# A nanobody against a Bet v I/Major latex protein domain-containing protein

The nanobody covers a surface built mostly from loops and helices, where nonpolar side chains lie among glutamates. This surface belongs to the target, a Bet v I/Major latex protein domain-containing protein from a flowering plant.

Target sequence: MNLKHNLSFLLYIQVIFISTFSPKHTLCSNPLYTFFPFIKIKDLTMGKLEVEVETKSSPDKLWGTIKETPTLFPKIFPDRYKSVEVLEGDGASVGSVLLMKYHETTPGVTFSKERIDEADNANKSLAYTVIEGEILALYPTFNAKLQVVPKGDGSLVKWSLEYEKASEEVPEPTFIKEFATQTFTGLDAHIQKA

Starting nanobody: QVQLVETGGGSVQAGDSLTLSCAASERKISYYRMGWYRQVPGKEREPVAALRGAGSSANYADSVEGRFTISRDNAKNTMYLRMSSLKPEDTAVYYCAAGWLFSPSDEYEYWGQGTQVTVSS

Predicted structure:
Amino acid sequence: MNLKHNLSFLLYIQVIFISTFSPKHTLCSNPLYTFFPFIKIKDLTMGKLEVEVETKSSPDKLWGTIKETPTLFPKIFPDRYKSVEVLEGDGASVGSVLLMKYHETTPGVTFSKERIDEADNANKSLAYTVIEGEILALYPTFNAKLQVVPKGDGSLVKWSLEYEKASEEVPEPTFIKEFATQTFTGLDAHIQKA
Amino acid sequence: QVQLVETGGGSVQAGDSLTLSCAASERKISYYRMGWYRQVPGKEREPVAALRGAGSSANYADSVEGRFTISRDNAKNTMYLRMSSLKPEDTAVYYCAAGWLFSPSDEYEYWGQGTQVTVSS
Repeated sequence: MNLKHNLSFLLYIQVIFISTFSPKHTLCSNPLYTFFPFIKIKDLTMGKLEVEVETKSSPDKLWGTIKETPTLFPKIFPDRYKSVEVLEGDGASVGSVLLMKYHETTPGVTFSKERIDEADNANKSLAYTVIEGEILALYPTFNAKLQVVPKGDGSLVKWSLEYEKASEEVPEPTFIKEFATQTFTGLDAHIQKA
Repeated sequence: QVQLVETGGGSVQAGDSLTLSCAASERKISYYRMGWYRQVPGKEREPVAALRGAGSSANYADSVEGRFTISRDNAKNTMYLRMSSLKPEDTAVYYCAAGWLFSPSDEYEYWGQGTQVTVSS
């Protein structure tokens, strides 16, 4: 049972349940009241975003290009990255740390450090966490995952972000969906041109 | 919500320098994109300077480039506009502005009350 993946649904049920009880009489003896205040407050700062990108490139070609991030991304996206440096590891395996230095035209960020948390070549999946950078001022937890799966003659990239907002007023990081879409579309175009 | 207060305006002569401050409260300025605008009565508010990223680079209007410097100090929660070689054409009410760092809109959501700068010939 993946109750963790349905957290927003559980929050929705808790809000409805509370609205249907008279608060003043159910507050004193109902175990759900004790549970509700803590879950509601914390869950409003947590979120998940997902995007799927269809590409023409085969899963093997696309996955291979993703693993070449330090050498390829500044070349494919010269208006986005000044450099991508490997600070630890080989840049593709678990424990690798990458330093992304962004071009001056990129609003809001100058760098990020990203750690690879999971890497599965057989399933073509990768998980990574931003461990340093301006983005953490707004999103102190910023964890991404991707998987490349076959679709038709090409691939489908399933990308997701789990995040924590610094406070409830911080907007959802919806900009990242277009950023991710542009990334995988750009990788696909690069592969197709070669 | 972030509260922005401009100080440092006043009357000066052409060629003088002036530094404006934008003190922020209630929220850290590291959460925001920030910039300076100015307005002459009867005209639309116009951009003067804007910080890119976390304050490492900036854009300037053509009319002020080379004369004005925008900066921020996150520890003091304050943004600055150092204005040098002032001209009578720089006379305006100056506003600081802030918008969420990763907002999809280029528009700024939060504005100060403004501070008057007057430059005499």

All structures and binding effects here are computed rather than measured, and may be mistaken. Numbering runs sequentially along each chain, without an antibody scheme. Each step mutates the incumbent, the best binder so far, in one of its binding loops (CDRs).

## The starting contacts of the CDRs

Problem: Does Arg52→Trp, in CDR2, damage the interface?

Solution: Yes, predicted binding suffers. Arg52 hydrogen-bonds to the backbone of target Glu104, whereas the tryptophan variant cannot be placed reliably. Its rigid ring may fit poorly beside this target loop.

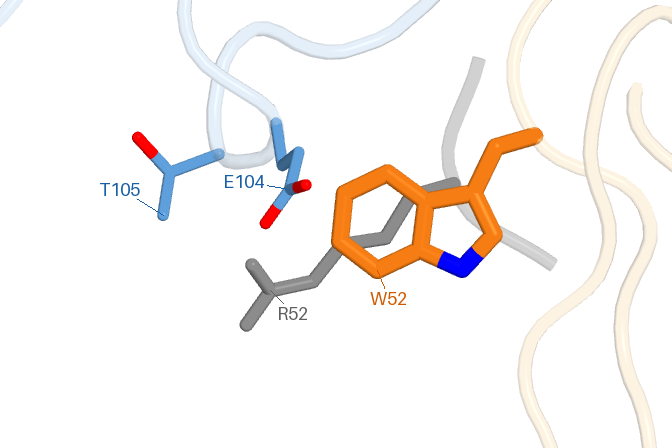
Arg52→Trp near target Glu104 and Thr105, with the old side chain gray, the new one orange and target residues blue. Here and below, any dashes link polar atoms that lie close in one sampled model; only those that persist from model to model count as bonds in the text.

Problem: Does Arg27→Val, in CDR1, leave affinity intact?

Solution: No, predicted affinity drops sharply. Arg27 forms a salt bridge with target Glu169, which short, uncharged valine cannot do. The variant's position on the target is uncertain.

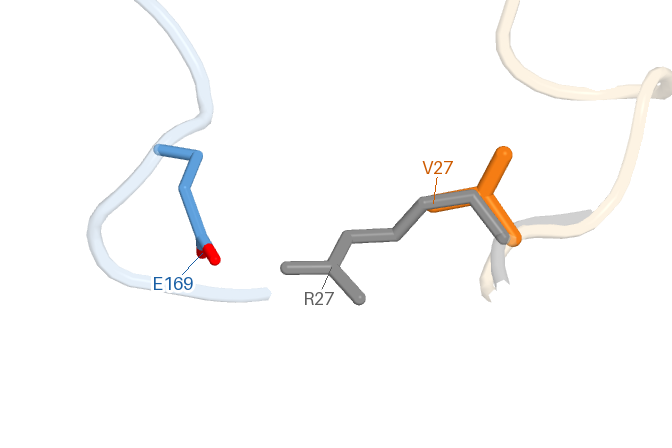
Arg27→Val, overlaid on the earlier pose, near target Glu169.

Problem: Is Arg27→Tyr a good or bad idea for binding?

Solution: A bad idea; modelled binding drops, and no dependable pose emerges. Tyrosine is longer and more polar than valine, but also lacks a charge to pair with target Glu169.

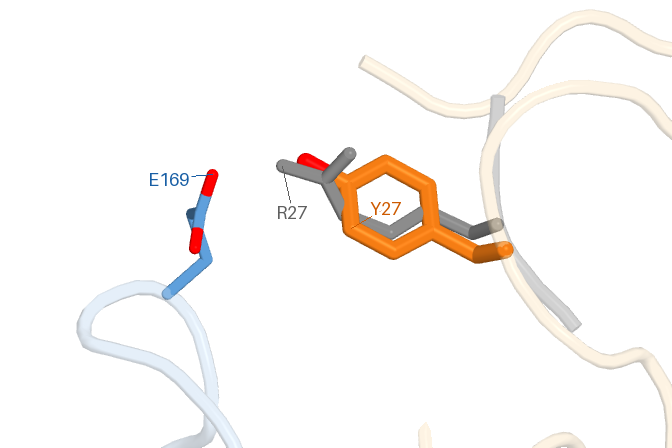
Arg27→Tyr, overlaid on the earlier pose, near target Glu169.

Problem: Is Phe102→Pro, in CDR3, an upgrade over the incumbent?

Solution: No, it is a predicted downgrade. Phe102 rests on a nonpolar patch of target Gly108, Val109, Ile135, Leu138 and Phe175. The variant finds no convincing placement, perhaps because proline fills less space and constrains the backbone.

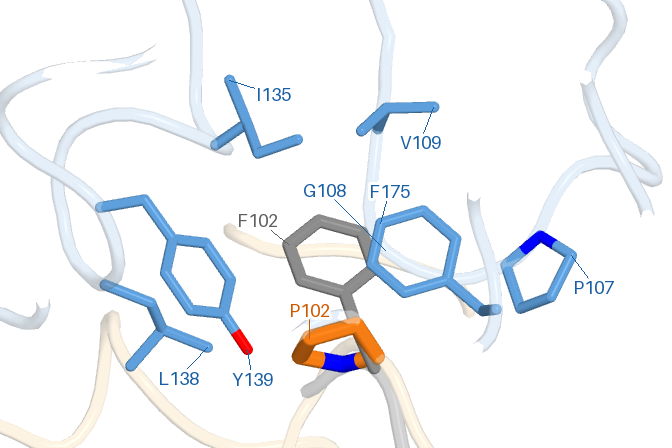
Phe102→Pro, overlaid on the earlier pose, near target Val109, Ile135, Leu138 and Phe175.

Problem: Does Tyr31→Thr, in CDR1, harm the interface?

Solution: Yes, binding is expected to suffer. Tyr31 lies against target Ala137 and Leu138. Threonine is probably too short to replace the ring, though its pose is too uncertain to tell.

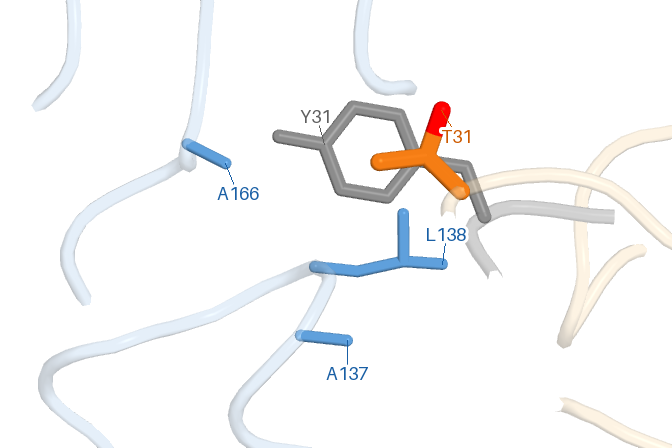
Tyr31→Thr near target Ala137, Leu138 and Ala166.

Problem: Does Arg52→Leu preserve affinity?

Solution: Yes, predicted affinity is about the same. Leucine only grazes target Pro107, the hydrogen bond to target Glu104 disappears, and binder Ala54 leaves target Glu134. That bond therefore seems dispensable, pointing to bulk or shape as tryptophan's difficulty. The starting design remains the incumbent.

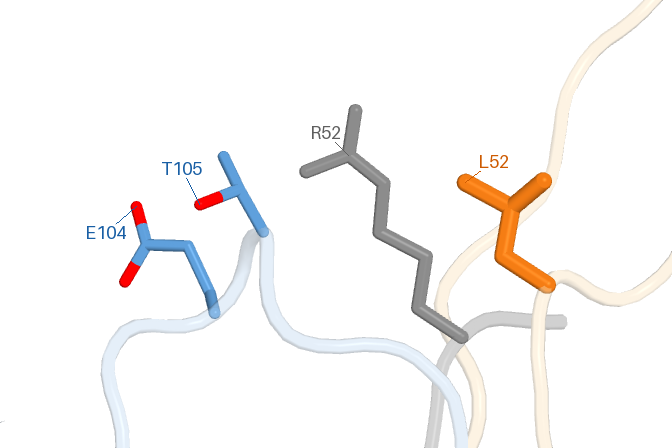
Arg52→Leu near target Glu104 and Thr105.

## CDR3 and the target's glutamates

Problem: Is Gly99→Ala, in CDR3, a good or bad idea?

Solution: A good idea; computed affinity rises, and Ala99 is carried forward. Neither residue steadily touches the target. Elsewhere, binder Tyr31 gains target Val170, and binder Leu101 meets target Glu134 as binder Ala54 loses its packing there. Alanine is less flexible than glycine and may help by steadying the loop.

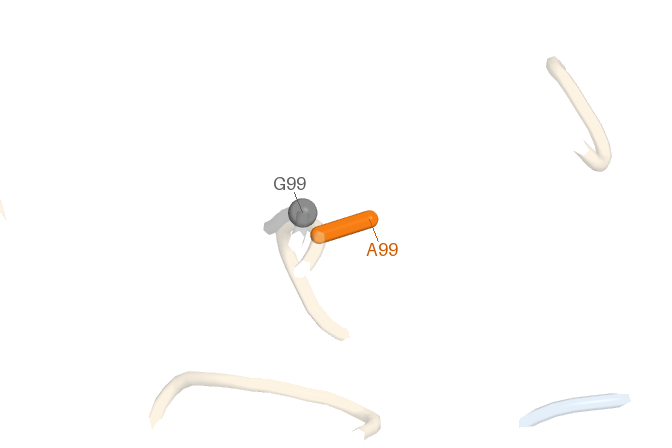
Gly99→Ala, with no target residue near enough to draw.

Problem: Does Arg27→Leu improve on the incumbent?

Solution: No, it is a large predicted downgrade. Arg27 here both packs and forms a salt bridge with target Glu169, while the leucine variant has no trustworthy pose. Together with valine and tyrosine, this suggests that the charge matters.

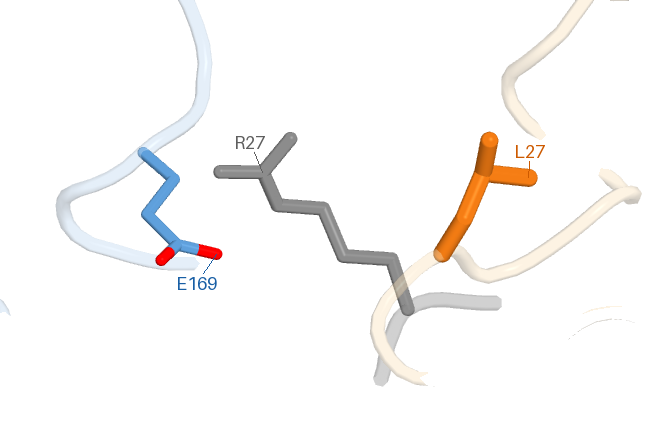
Arg27→Leu, overlaid on the earlier pose, near target Glu169.

Problem: Does Phe102→Tyr damage the interface?

Solution: Yes, modelled binding weakens. Tyrosine keeps target Val109, Ile135 and Phe175, touches Gly108, and hydrogen-bonds to the backbones of Gly108 and Ile135. However, it loses target Leu138, and binder Leu101 loses target Glu134. The new bonds may not repay the lost packing and the cost of stripping water from a hydroxyl.

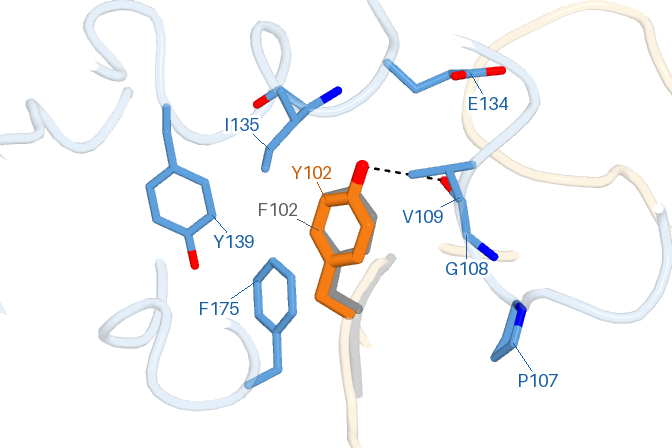
Phe102→Tyr near target Gly108, Val109, Ile135 and Phe175.

Problem: Does Trp100→Arg, in CDR3, leave affinity intact?

Solution: No, predicted affinity falls steeply. Trp100 spreads across target Leu138, Glu169, Val170 and Pro171, but the arginine variant cannot be positioned with confidence. Despite the glutamate, this spot seems to need a broad, mostly nonpolar face more than a positive charge.

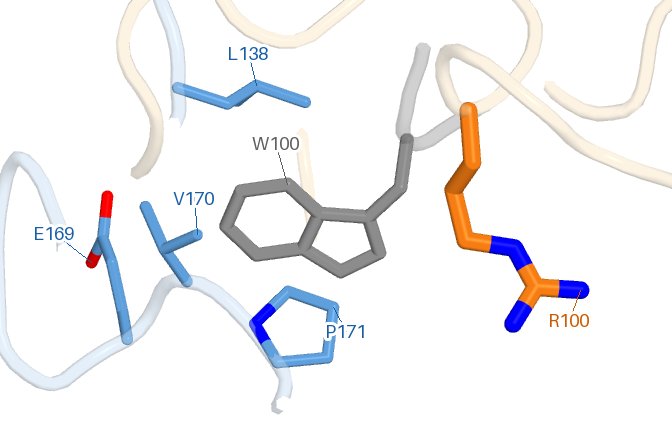
Trp100→Arg near target Leu138, Glu169, Val170 and Pro171.

Problem: Is Ala54→Asn, in CDR2, good or bad for binding?

Solution: Neither, really; predicted binding holds steady. Asparagine settles against target Glu134, which alanine merely brushes, but binder Phe102 loses target Leu138. The changes may cancel, and Ala54 stays.

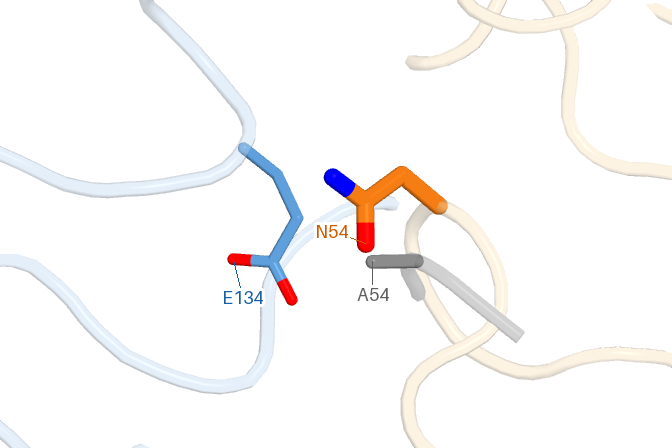
Ala54→Asn near target Glu134.

## The nonpolar patch around target Leu138

Problem: Is Phe102→Leu an upgrade over the incumbent?

Solution: Yes, it is a predicted upgrade, and it is kept. Leucine retains target Ile135, Leu138 and Phe175, trading Val109 for Tyr139. A branched hydrocarbon may fit this patch better than a flat ring.

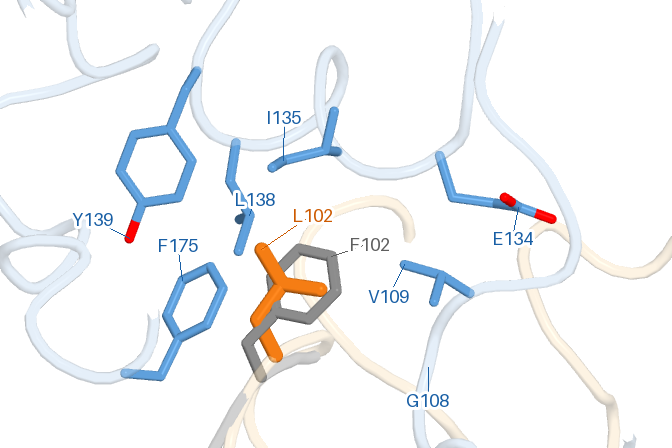
Phe102→Leu near target Val109, Ile135, Leu138, Tyr139 and Phe175.

Problem: Does Leu102→Ile harm the interface?

Solution: No, binding is predicted to benefit, and Ile102 replaces Leu102 in the incumbent. Isoleucine keeps target Leu138, Tyr139 and Phe175, exchanging Ile135 for Pro171. Binder Arg33 gains target Gly108, while binder Arg52 loses its hydrogen bond to target Glu104. Since leucine and isoleucine are isomers, the branch position probably makes the difference.

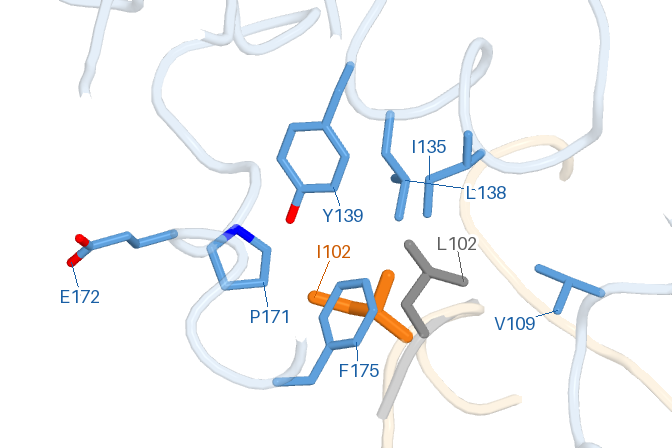
Leu102→Ile near target Ile135, Leu138, Tyr139, Pro171 and Phe175.

Problem: Does Tyr31→Trp leave affinity unchanged?

Solution: No, computed affinity actually increases, and Trp31 joins the incumbent. Both rings cover target Ala137, Leu138, Ala166 and Val170. Tyrosine hydrogen-bonds to target Ser167, whereas tryptophan packs against it and bonds to the backbone of target Ala137. The larger ring plausibly covers more surface while still placing a polar group well.

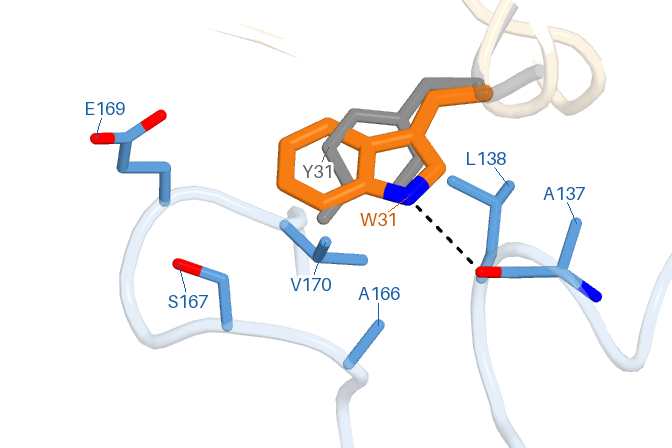
Tyr31→Trp near target Ala137, Leu138, Ala166, Ser167 and Val170.

Problem: Is Trp31→Ala a good or bad idea?

Solution: A bad idea; predicted binding drops greatly. Alanine loses the hydrogen bond and, of the ring's partners, reaches only target Leu138. Binder Trp100 picks up target Glu169, apparently too little to compensate. As with threonine, a small side chain seems insufficient here.

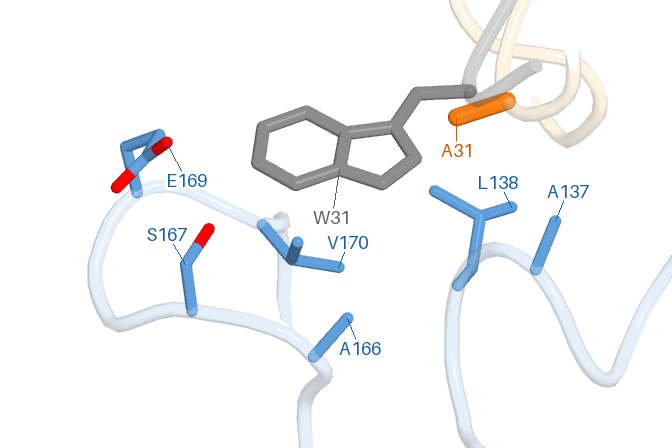
Trp31→Ala near target Ala137, Leu138, Ala166, Ser167 and Val170.

## Further along CDR3

Problem: Is Ser105→Thr an upgrade over the incumbent?

Solution: No, the prediction is a sideways move. Neither residue makes lasting contact with the target, so the extra methyl group probably has little to act on. Ser105 stays.

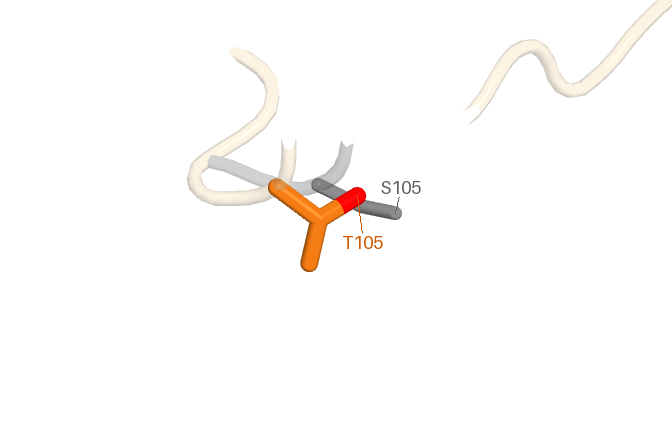
Ser105→Thr, with no target residue near enough to draw.

## The whole interface

The best design carries Tyr31→Trp, Gly99→Ala and Phe102→Ile. Its predicted binding is far better than the starting nanobody's, and its interface is modelled with confidence.

Final nanobody: QVQLVETGGGSVQAGDSLTLSCAASERKISWYRMGWYRQVPGKEREPVAALRGAGSSANYADSVEGRFTISRDNAKNTMYLRMSSLKPEDTAVYYCAAAWLISPSDEYEYWGQGTQVTVSS

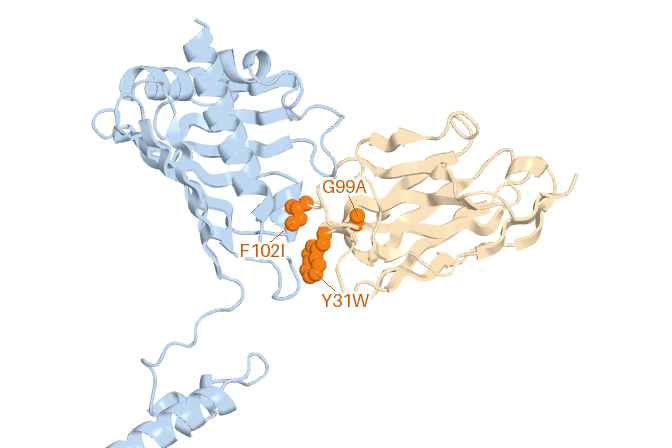
The final complex, with the target pale blue, the binder pale orange and side chains that differ from the start as orange spheres.

The predictions favor a binder that surrounds target Leu138 with nonpolar side chains: Trp31, Trp100, Leu101 and Ile102. Position 31 does best with a large aromatic ring that also hydrogen-bonds to the target. Position 100 favors keeping tryptophan over target Val170 and Pro171, although only arginine is tried against it. Position 102 prefers a branched hydrocarbon beside target Phe175, with isoleucine ahead of leucine and phenylalanine. Binder Leu101 and Arg33 both touch target Gly108, but their importance is untested.

Around this core, the predictions favor binder Arg27 for its salt bridge to target Glu169, and alanine at 99, which seems to help indirectly. Binder positions 52, 54 and 105 tolerate leucine, asparagine and threonine respectively, without clear gain. The changes to avoid, on the same computed evidence, are uncharged replacements at 27, small residues at 31, tryptophan at 52, arginine at 100, and proline or tyrosine at 102.